# Side-chain changes in a nanobody directed at a DUF433 protein

The target was a DUF433 domain-containing protein from Xenococcus sp. PCC 7305. Its site combined helical surfaces with strand residues and an adjoining loop.

Target sequence: MFSTIKLEDYFDFYSANDIRLKGHRVGIENILDYYLEGYTPEEINGNLPSLSLEEIHATITYYLHNRPQIDTYLADLTEDREQRYQEFYVNPPAIVRKLQAEMARRVTKKR

Starting nanobody (VHH) sequence: QVQLVESGGGLVQAGGSLRLSCAASGSIENARFLGWYRQAPGKQRELVAAIFFETIIKYADSVKGRFTLSRDNAKNTVYLQMNSLKPEDTAVYYCNVYKGGDYWGQGTQVTVSS

Predicted starting complex, target first:
């Protein structure tokens, strides 16, 4: 008996912003970021050796079938990463603030 | 900004049925996520049923075959039909919509007595 596999069966959908390959901690964005930079599935496998070529191709196929929706998904993940990066520079951790203040005092002393 | 109002919760005997409704203040069309989570006391919130990307319907294994997710875009409403209810389905059920932002309802209590 041949089984029928739906393309979405390769993934776990944890939330609106968290889609991973089933059985892995790898988000689809980790594969798709490579693909969108021009990497072949074999090159992606070389960089993510825990994944099979089947899983990589399934992710690319899923993307190509749902391009408008996944483009927005990837854009939201990029925006969230950028927001956390900006929050670090606007309100850095206490240790970074101490280092910045110490460097400022050292510059003032040399004058 | 989207407001979500859940209704339809309550007390029901095991084997019974309830239909939860989630009325949204705005359009639910083209949402990335429309669905329901639940949280029992002392447990983490868990996904119950959802529509991802308008077309992918997912159910938690514990509710497959008993719960049915549906929607009415004209009424901006998401439904959860819960049949063959078990005491372990007792929880607060939360509606969640992701569309240009992450929106949550206040929750509706479902209590299933043995």
């Amino acid at each position: 008996m041949f089984s029928t596999i739906k393309l979405e069966d390769y993934f776990d959908f944890y939330s609106a912003n968290d889609i991973r390959l089933k059985g892995h901690r790898v988000g689809i964005e980790n594969i798709l970021d490579y693909y969108l930079e021009g990497y072949t599935p074999e090159e992606i496998n070389g960089n993510l050796p825990s994944l099979s070529l089947e899983e990589i191709h399934a992710t690319i196929t899923y993307y190509l079938h749902n391009r408008p929706q996944i483009d927005t998904y990837l854009a939201d993940l990029t925006e969230d990463r950028e927001q956390r990066y900006q929050e670090f520079y606007v309100n850095p951790p206490a240790i970074v603030r101490k280092l910045q203040a110490e460097m400022a005092r050292r510059v003032t002393k040399k004058r | 900004q989207v407001q979500l109002v859940e209704s339809g919760g309550g007390l029901v005997q095991a084997g019974g049925s309830l239909r939860l409704s989630c009325a949204a203040s705005g359009s639910i069309e083209n949402a990335r996520f429309l669905g329901w989570y639940r949280q029992a006391p002392g447990k983490q919130r868990e996904l119950v049923a959802a529509i991802f990307f308008e077309t992918i319907i997912k159910y938690a294994d514990s509710v497959k075959g008993r719960f049915t997710l549906s929607r009415d875009n004209a009424k901006n409403t998401v439904y959860l039909q819960m049949n063959s209810l078990k005491p372990e389905d007792t929880a607060v059920y939360y509606c969640n919509v992701y569309k240009g932002g992450d929106y949550w309802g206040q929750g509706t209590q479902v209590t299933v007595s043995s």

Residues are numbered sequentially along each chain, not by an antibody scheme. All structures and outcomes here were computed rather than measured, and real binding may differ. Each candidate was made from the running best, initially the starting nanobody, and compared with it.

## F53L

Calculations indicated that F53L strongly disfavored complex formation. In CDR2, F53 had rested against target I19 and Q69, whereas the leucine candidate could not be placed reliably. Leucine is also hydrophobic, so the larger, flat ring probably mattered.

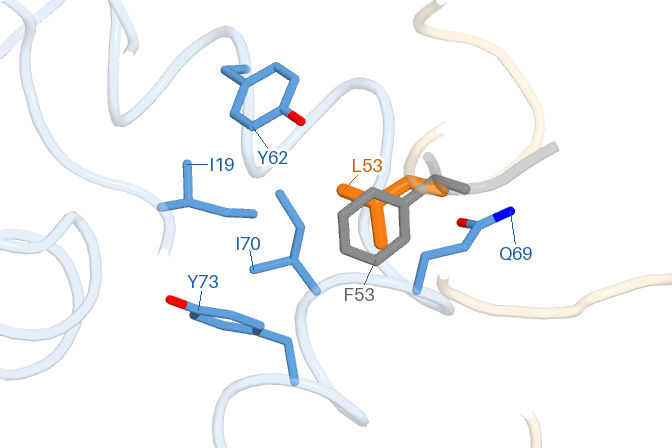
F53L beside target I19, Y62, Q69, I70 and Y73, with the old side chain gray, the new one orange and target residues blue. These views use one predicted model apiece and draw its polar contacts as dashes; only those that persist from model to model count as bonds in the text.

## F52Y/F53L

Predicted affinity after F52Y/F53L turned out far lower. Binder F52 had lain against target F13 and S15, and no dependable complex emerged with both CDR2 residues replaced. Since F53L was already damaging alone, the effect of the tyrosine hydroxyl remained unknown.

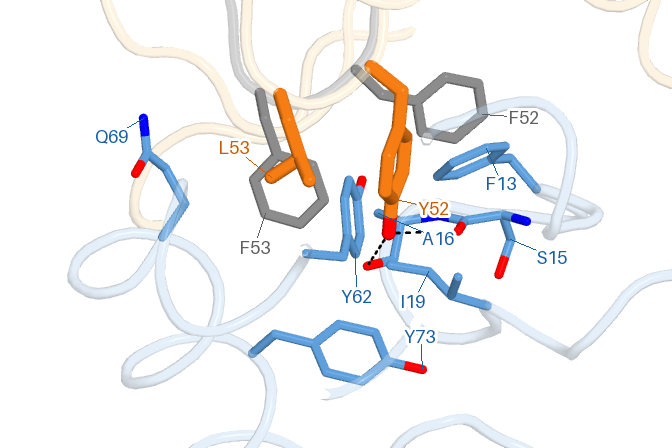
F52Y/F53L beside target F13, S15, A16, I19, Y62, Q69 and Y73.

## I56E

With I56E, the running best remained by far the better predicted binder. I56, in CDR2, had touched target E8, F13 and Y62, and the candidate found no convincing position. A carboxylate would plausibly be repelled by E8 and poorly hydrated beside the two rings.

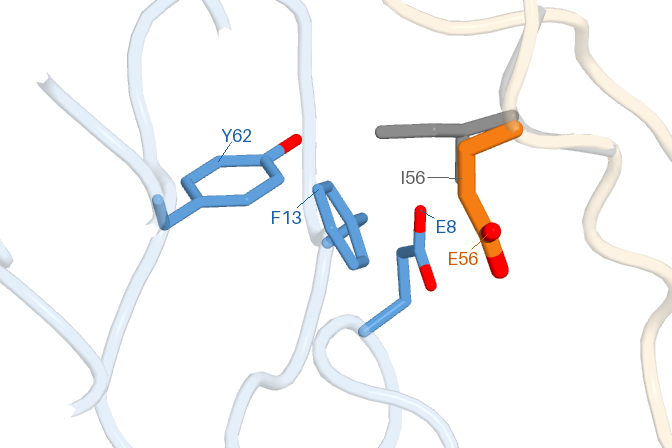
I56E beside target E8, F13 and Y62.

## Y98F

Checked in silico, Y98F looked about even and was not kept. In CDR3, phenylalanine preserved the tyrosine's contacts with target A16 and N17 but lost its hydrogen bond to N17. That bond apparently contributed little.

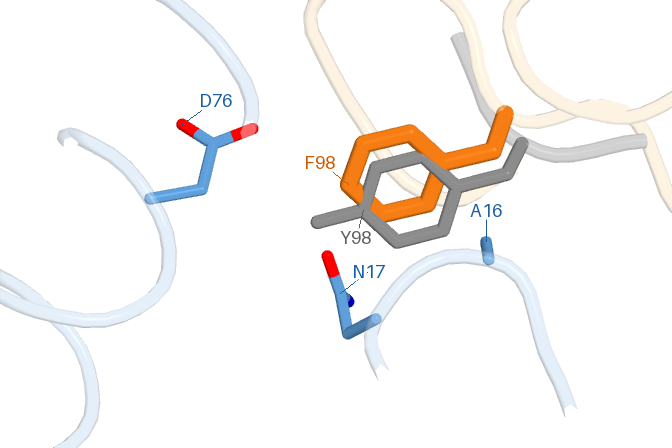
Y98F beside target A16, N17 and D76.

## R32M

The computed outcome of R32M for target engagement was a large loss. In CDR1, R32 had contacted target A16 and Y73, hydrogen-bonded to N17 and formed a salt bridge with D76. The methionine candidate had no reliable placement, suggesting that a long side chain without polar bonds was insufficient.

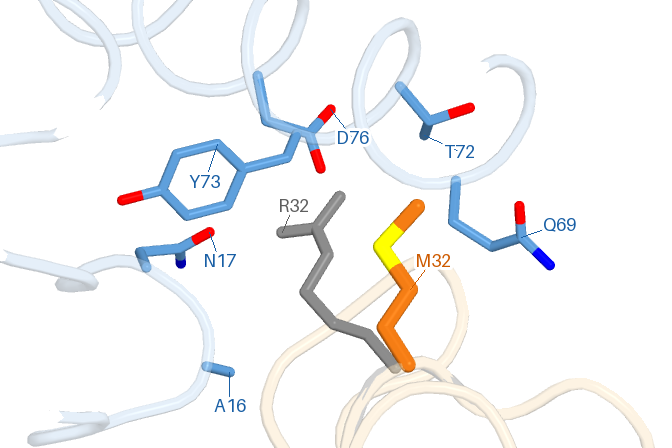
R32M laid onto the earlier pose, beside target A16, N17, Q69, T72, Y73 and D76.

## I56R

Calculations indicated that I56R weighed heavily against complex formation. Isoleucine's packing with target E8, F13 and Y62 gave way to an uncertain arrangement, although arginine might have paired with E8. With both charges faring badly, the position seemed to prefer a compact, neutral residue.

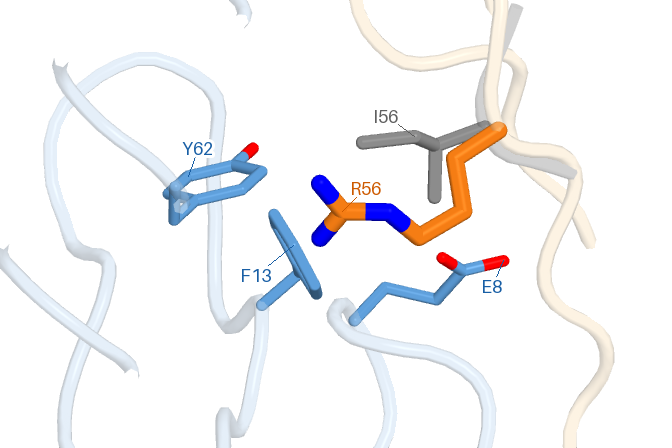
I56R laid onto the earlier pose, beside target E8, F13 and Y62.

## F53N

Modelled affinity after F53N was far lower. Without the ring that had met target I19 and Q69, no binding mode was well defined. Asparagine is smaller and polar, and its result, like leucine's, pointed to a need for broad aromatic surface.

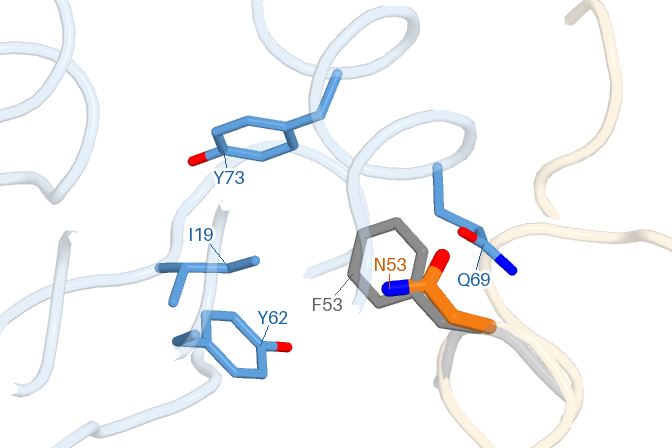
F53N laid onto the earlier pose, beside target I19, Y62, Q69 and Y73.

## Y98N

With Y98N, the candidate was predicted to outperform the running best and replaced it. Y98 had packed against target A16 and N17, while N98 only grazed N17 and D76. Elsewhere, binder R32 traded target A16 for T72, and framework Y37 gained contact with target S15 and a hydrogen bond to the A16 backbone. Removing the ring, which Y98F had retained, may have let these neighbors settle more favorably.

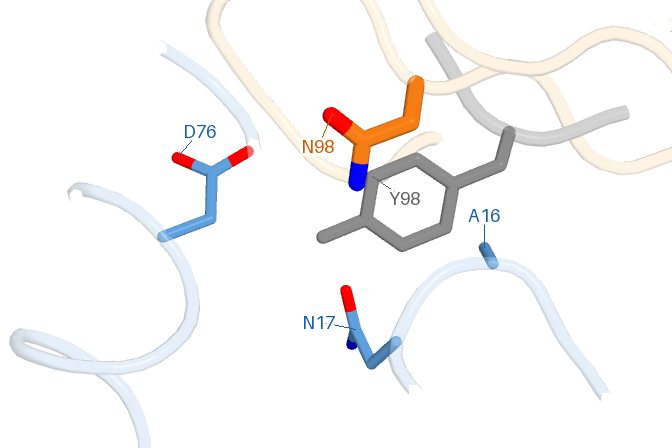
Y98N beside target A16, N17 and D76.

## N30G/K58R

In silico, N30G/K58R looked like an upgrade, and both changes were carried forward. Binder position 30, in CDR1, skimmed target Q69 before and after, while lysine and arginine at CDR2 position 58 both leaned on target F13. These contacts did not explain the gain, and neither change was tested alone.

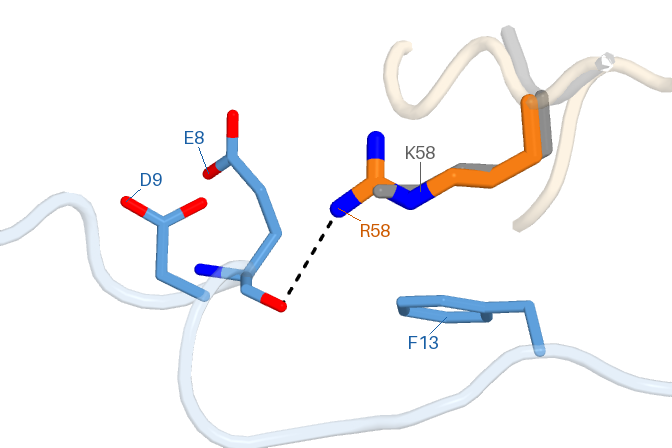
K58R beside target E8, D9 and F13.

## F52S/G100T

The predicted result of F52S/G100T was a severe loss of engagement, with no trustworthy pose. Binder F52 had covered target F13, S15 and I19, whereas G100 in CDR3 had made no consistent contact. Losing the ring was a plausible cause, but threonine could also have restricted the CDR3 backbone.

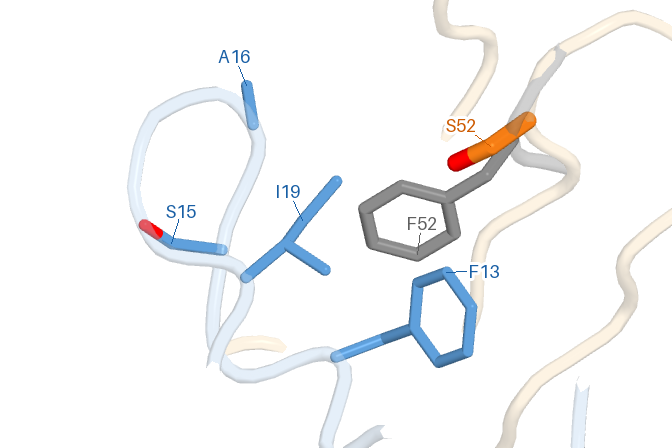
F52S laid onto the earlier pose, beside target F13, S15, A16 and I19.

## F33H

Calculations indicated that F33H strongly disfavored the complex. Histidine at this CDR1 position still touched target A16, as phenylalanine had, so the contacts left the drop unexplained. A more polar ring may have been a poor partner for the alanine methyl group.

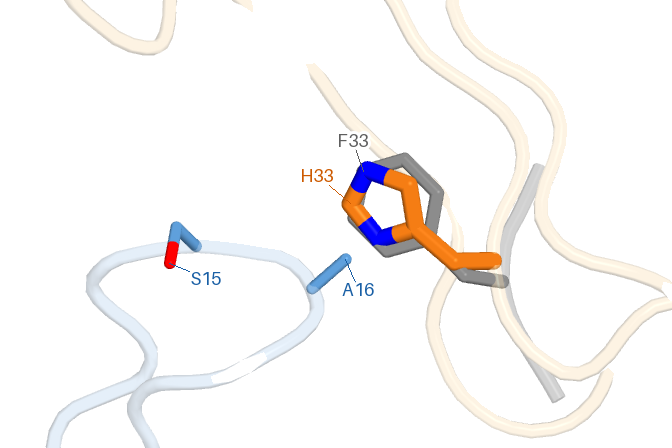
F33H beside target S15 and A16.

## F33S

Predicted affinity following F33S came out lower. Serine scarcely reached target A16, and the nanobody shifted. Binder R32 left target T72 and Y73 for A16, which binder F52 now also touched, and binder Y37 moved its hydrogen bond from the backbone of target A16 to that of Y14. Together with F33H, this suggested that a nonpolar ring helped seat the nanobody.

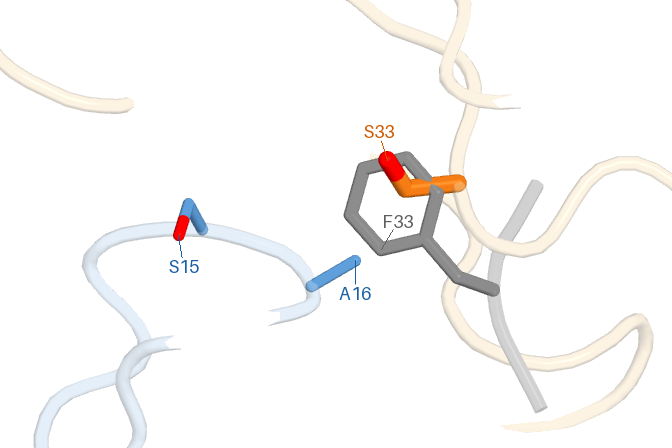
F33S beside target S15 and A16.

## R32Y

With R32Y, the running best was surpassed in predicted binding, and the change was kept. Tyrosine retained arginine's packing along target Q69, T72, Y73 and D76. It gave up hydrogen bonds to target N17 and the A16 backbone, and replaced the D76 salt bridge with a hydrogen bond.

Binder F33 gained contact with target S15, binder F53 reached target F13, and the binder's G101 backbone bonded to target D76, although binder Y37 lost its bond to target A16. Unlike methionine, tyrosine could both cover the helix and donate a hydrogen bond to D76, which may explain their different fates.

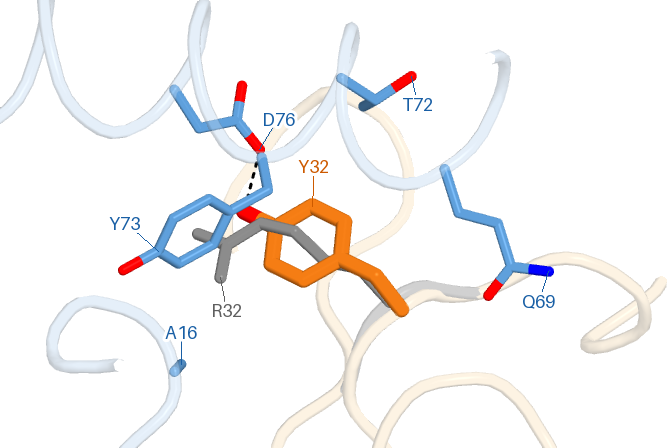
R32Y, with the old binder laid onto the new pose, beside target A16, Q69, T72, Y73 and D76.

## I56T

Checked computationally, I56T looked like an improvement and entered the running best. Threonine kept the contacts with target E8 and F13 and added a hydrogen bond to Y62. Binder Y37 recovered its bond to the target A16 backbone, and binder F53 gained target N66 and Y73. Neutral and branched like isoleucine, threonine apparently supplied useful polarity without the length or charge of glutamate and arginine.

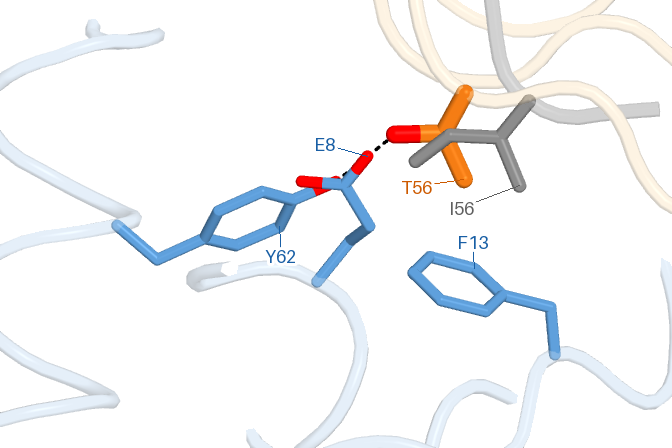
I56T beside target E8, F13 and Y62.

## Y32E/E54D

The modelled outcome of Y32E/E54D was a large loss, leaving the nanobody's placement uncertain. Binder Y32 had lain along the target helix and bonded to its D76, while E54 in CDR2 had only brushed target Q69. Replacing the ring with a negative charge near D76 probably hurt, though the two changes were not separated.

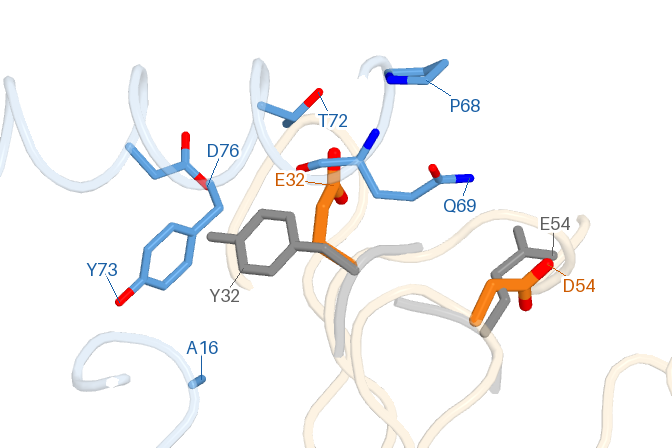
Y32E/E54D laid onto the earlier pose, beside target A16, P68, Q69, T72, Y73 and D76.

## Y32I

Calculations indicated that Y32I greatly disfavored association. Isoleucine still met target Q69, T72 and Y73 but lost both the packing and the hydrogen bond with D76. A new bond from binder T55 to target N66 did not compensate. As with methionine, nonpolar contact alone appeared inadequate.

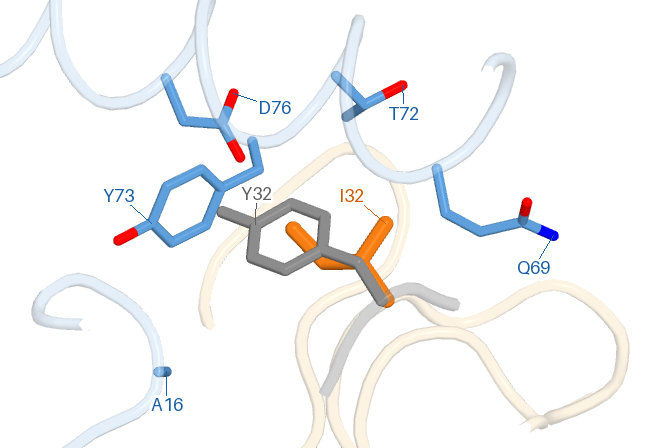
Y32I beside target A16, Q69, T72, Y73 and D76.

## The resulting design and the target's preferences

The best design overall carried N30G/R32Y/I56T/K58R/Y98N. It was predicted to bind far better than the start, with a confidently modelled interface.

Final sequence: QVQLVESGGGLVQAGGSLRLSCAASGSIEGAYFLGWYRQAPGKQRELVAAIFFETTIRYADSVKGRFTLSRDNAKNTVYLQMNSLKPEDTAVYYCNVNKGGDYWGQGTQVTVSS

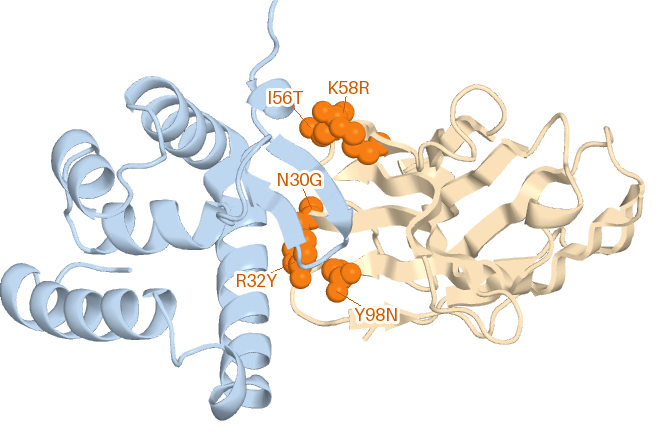
The whole final complex, with the target pale blue, the binder pale orange and side chains that differ from the start as orange spheres.

The predictions favored an aromatic core on the binder. F53 ended among target F13, I19, Y62, N66, Q69, I70 and Y73. Binder F33 covered target S15 and A16, and binder F52, never changed alone, met target F13, S15 and I19.

Around this core, they favored side chains that combined packing with a polar bond: tyrosine at binder position 32 for target D76, and threonine at binder position 56 for target Y62. Asparagine was preferred to a ring at binder position 98, with framework Y37 bonding to the target A16 backbone. Binder R58 finished against target F13, with a hydrogen bond to the E8 backbone and a salt bridge to D9, though its own contribution was not isolated.

On the binder, the predictions argued against smaller, nonaromatic residues at 53, polar replacements at 33, either charge at 56, and side chains at 32 unable to donate a hydrogen bond to target D76.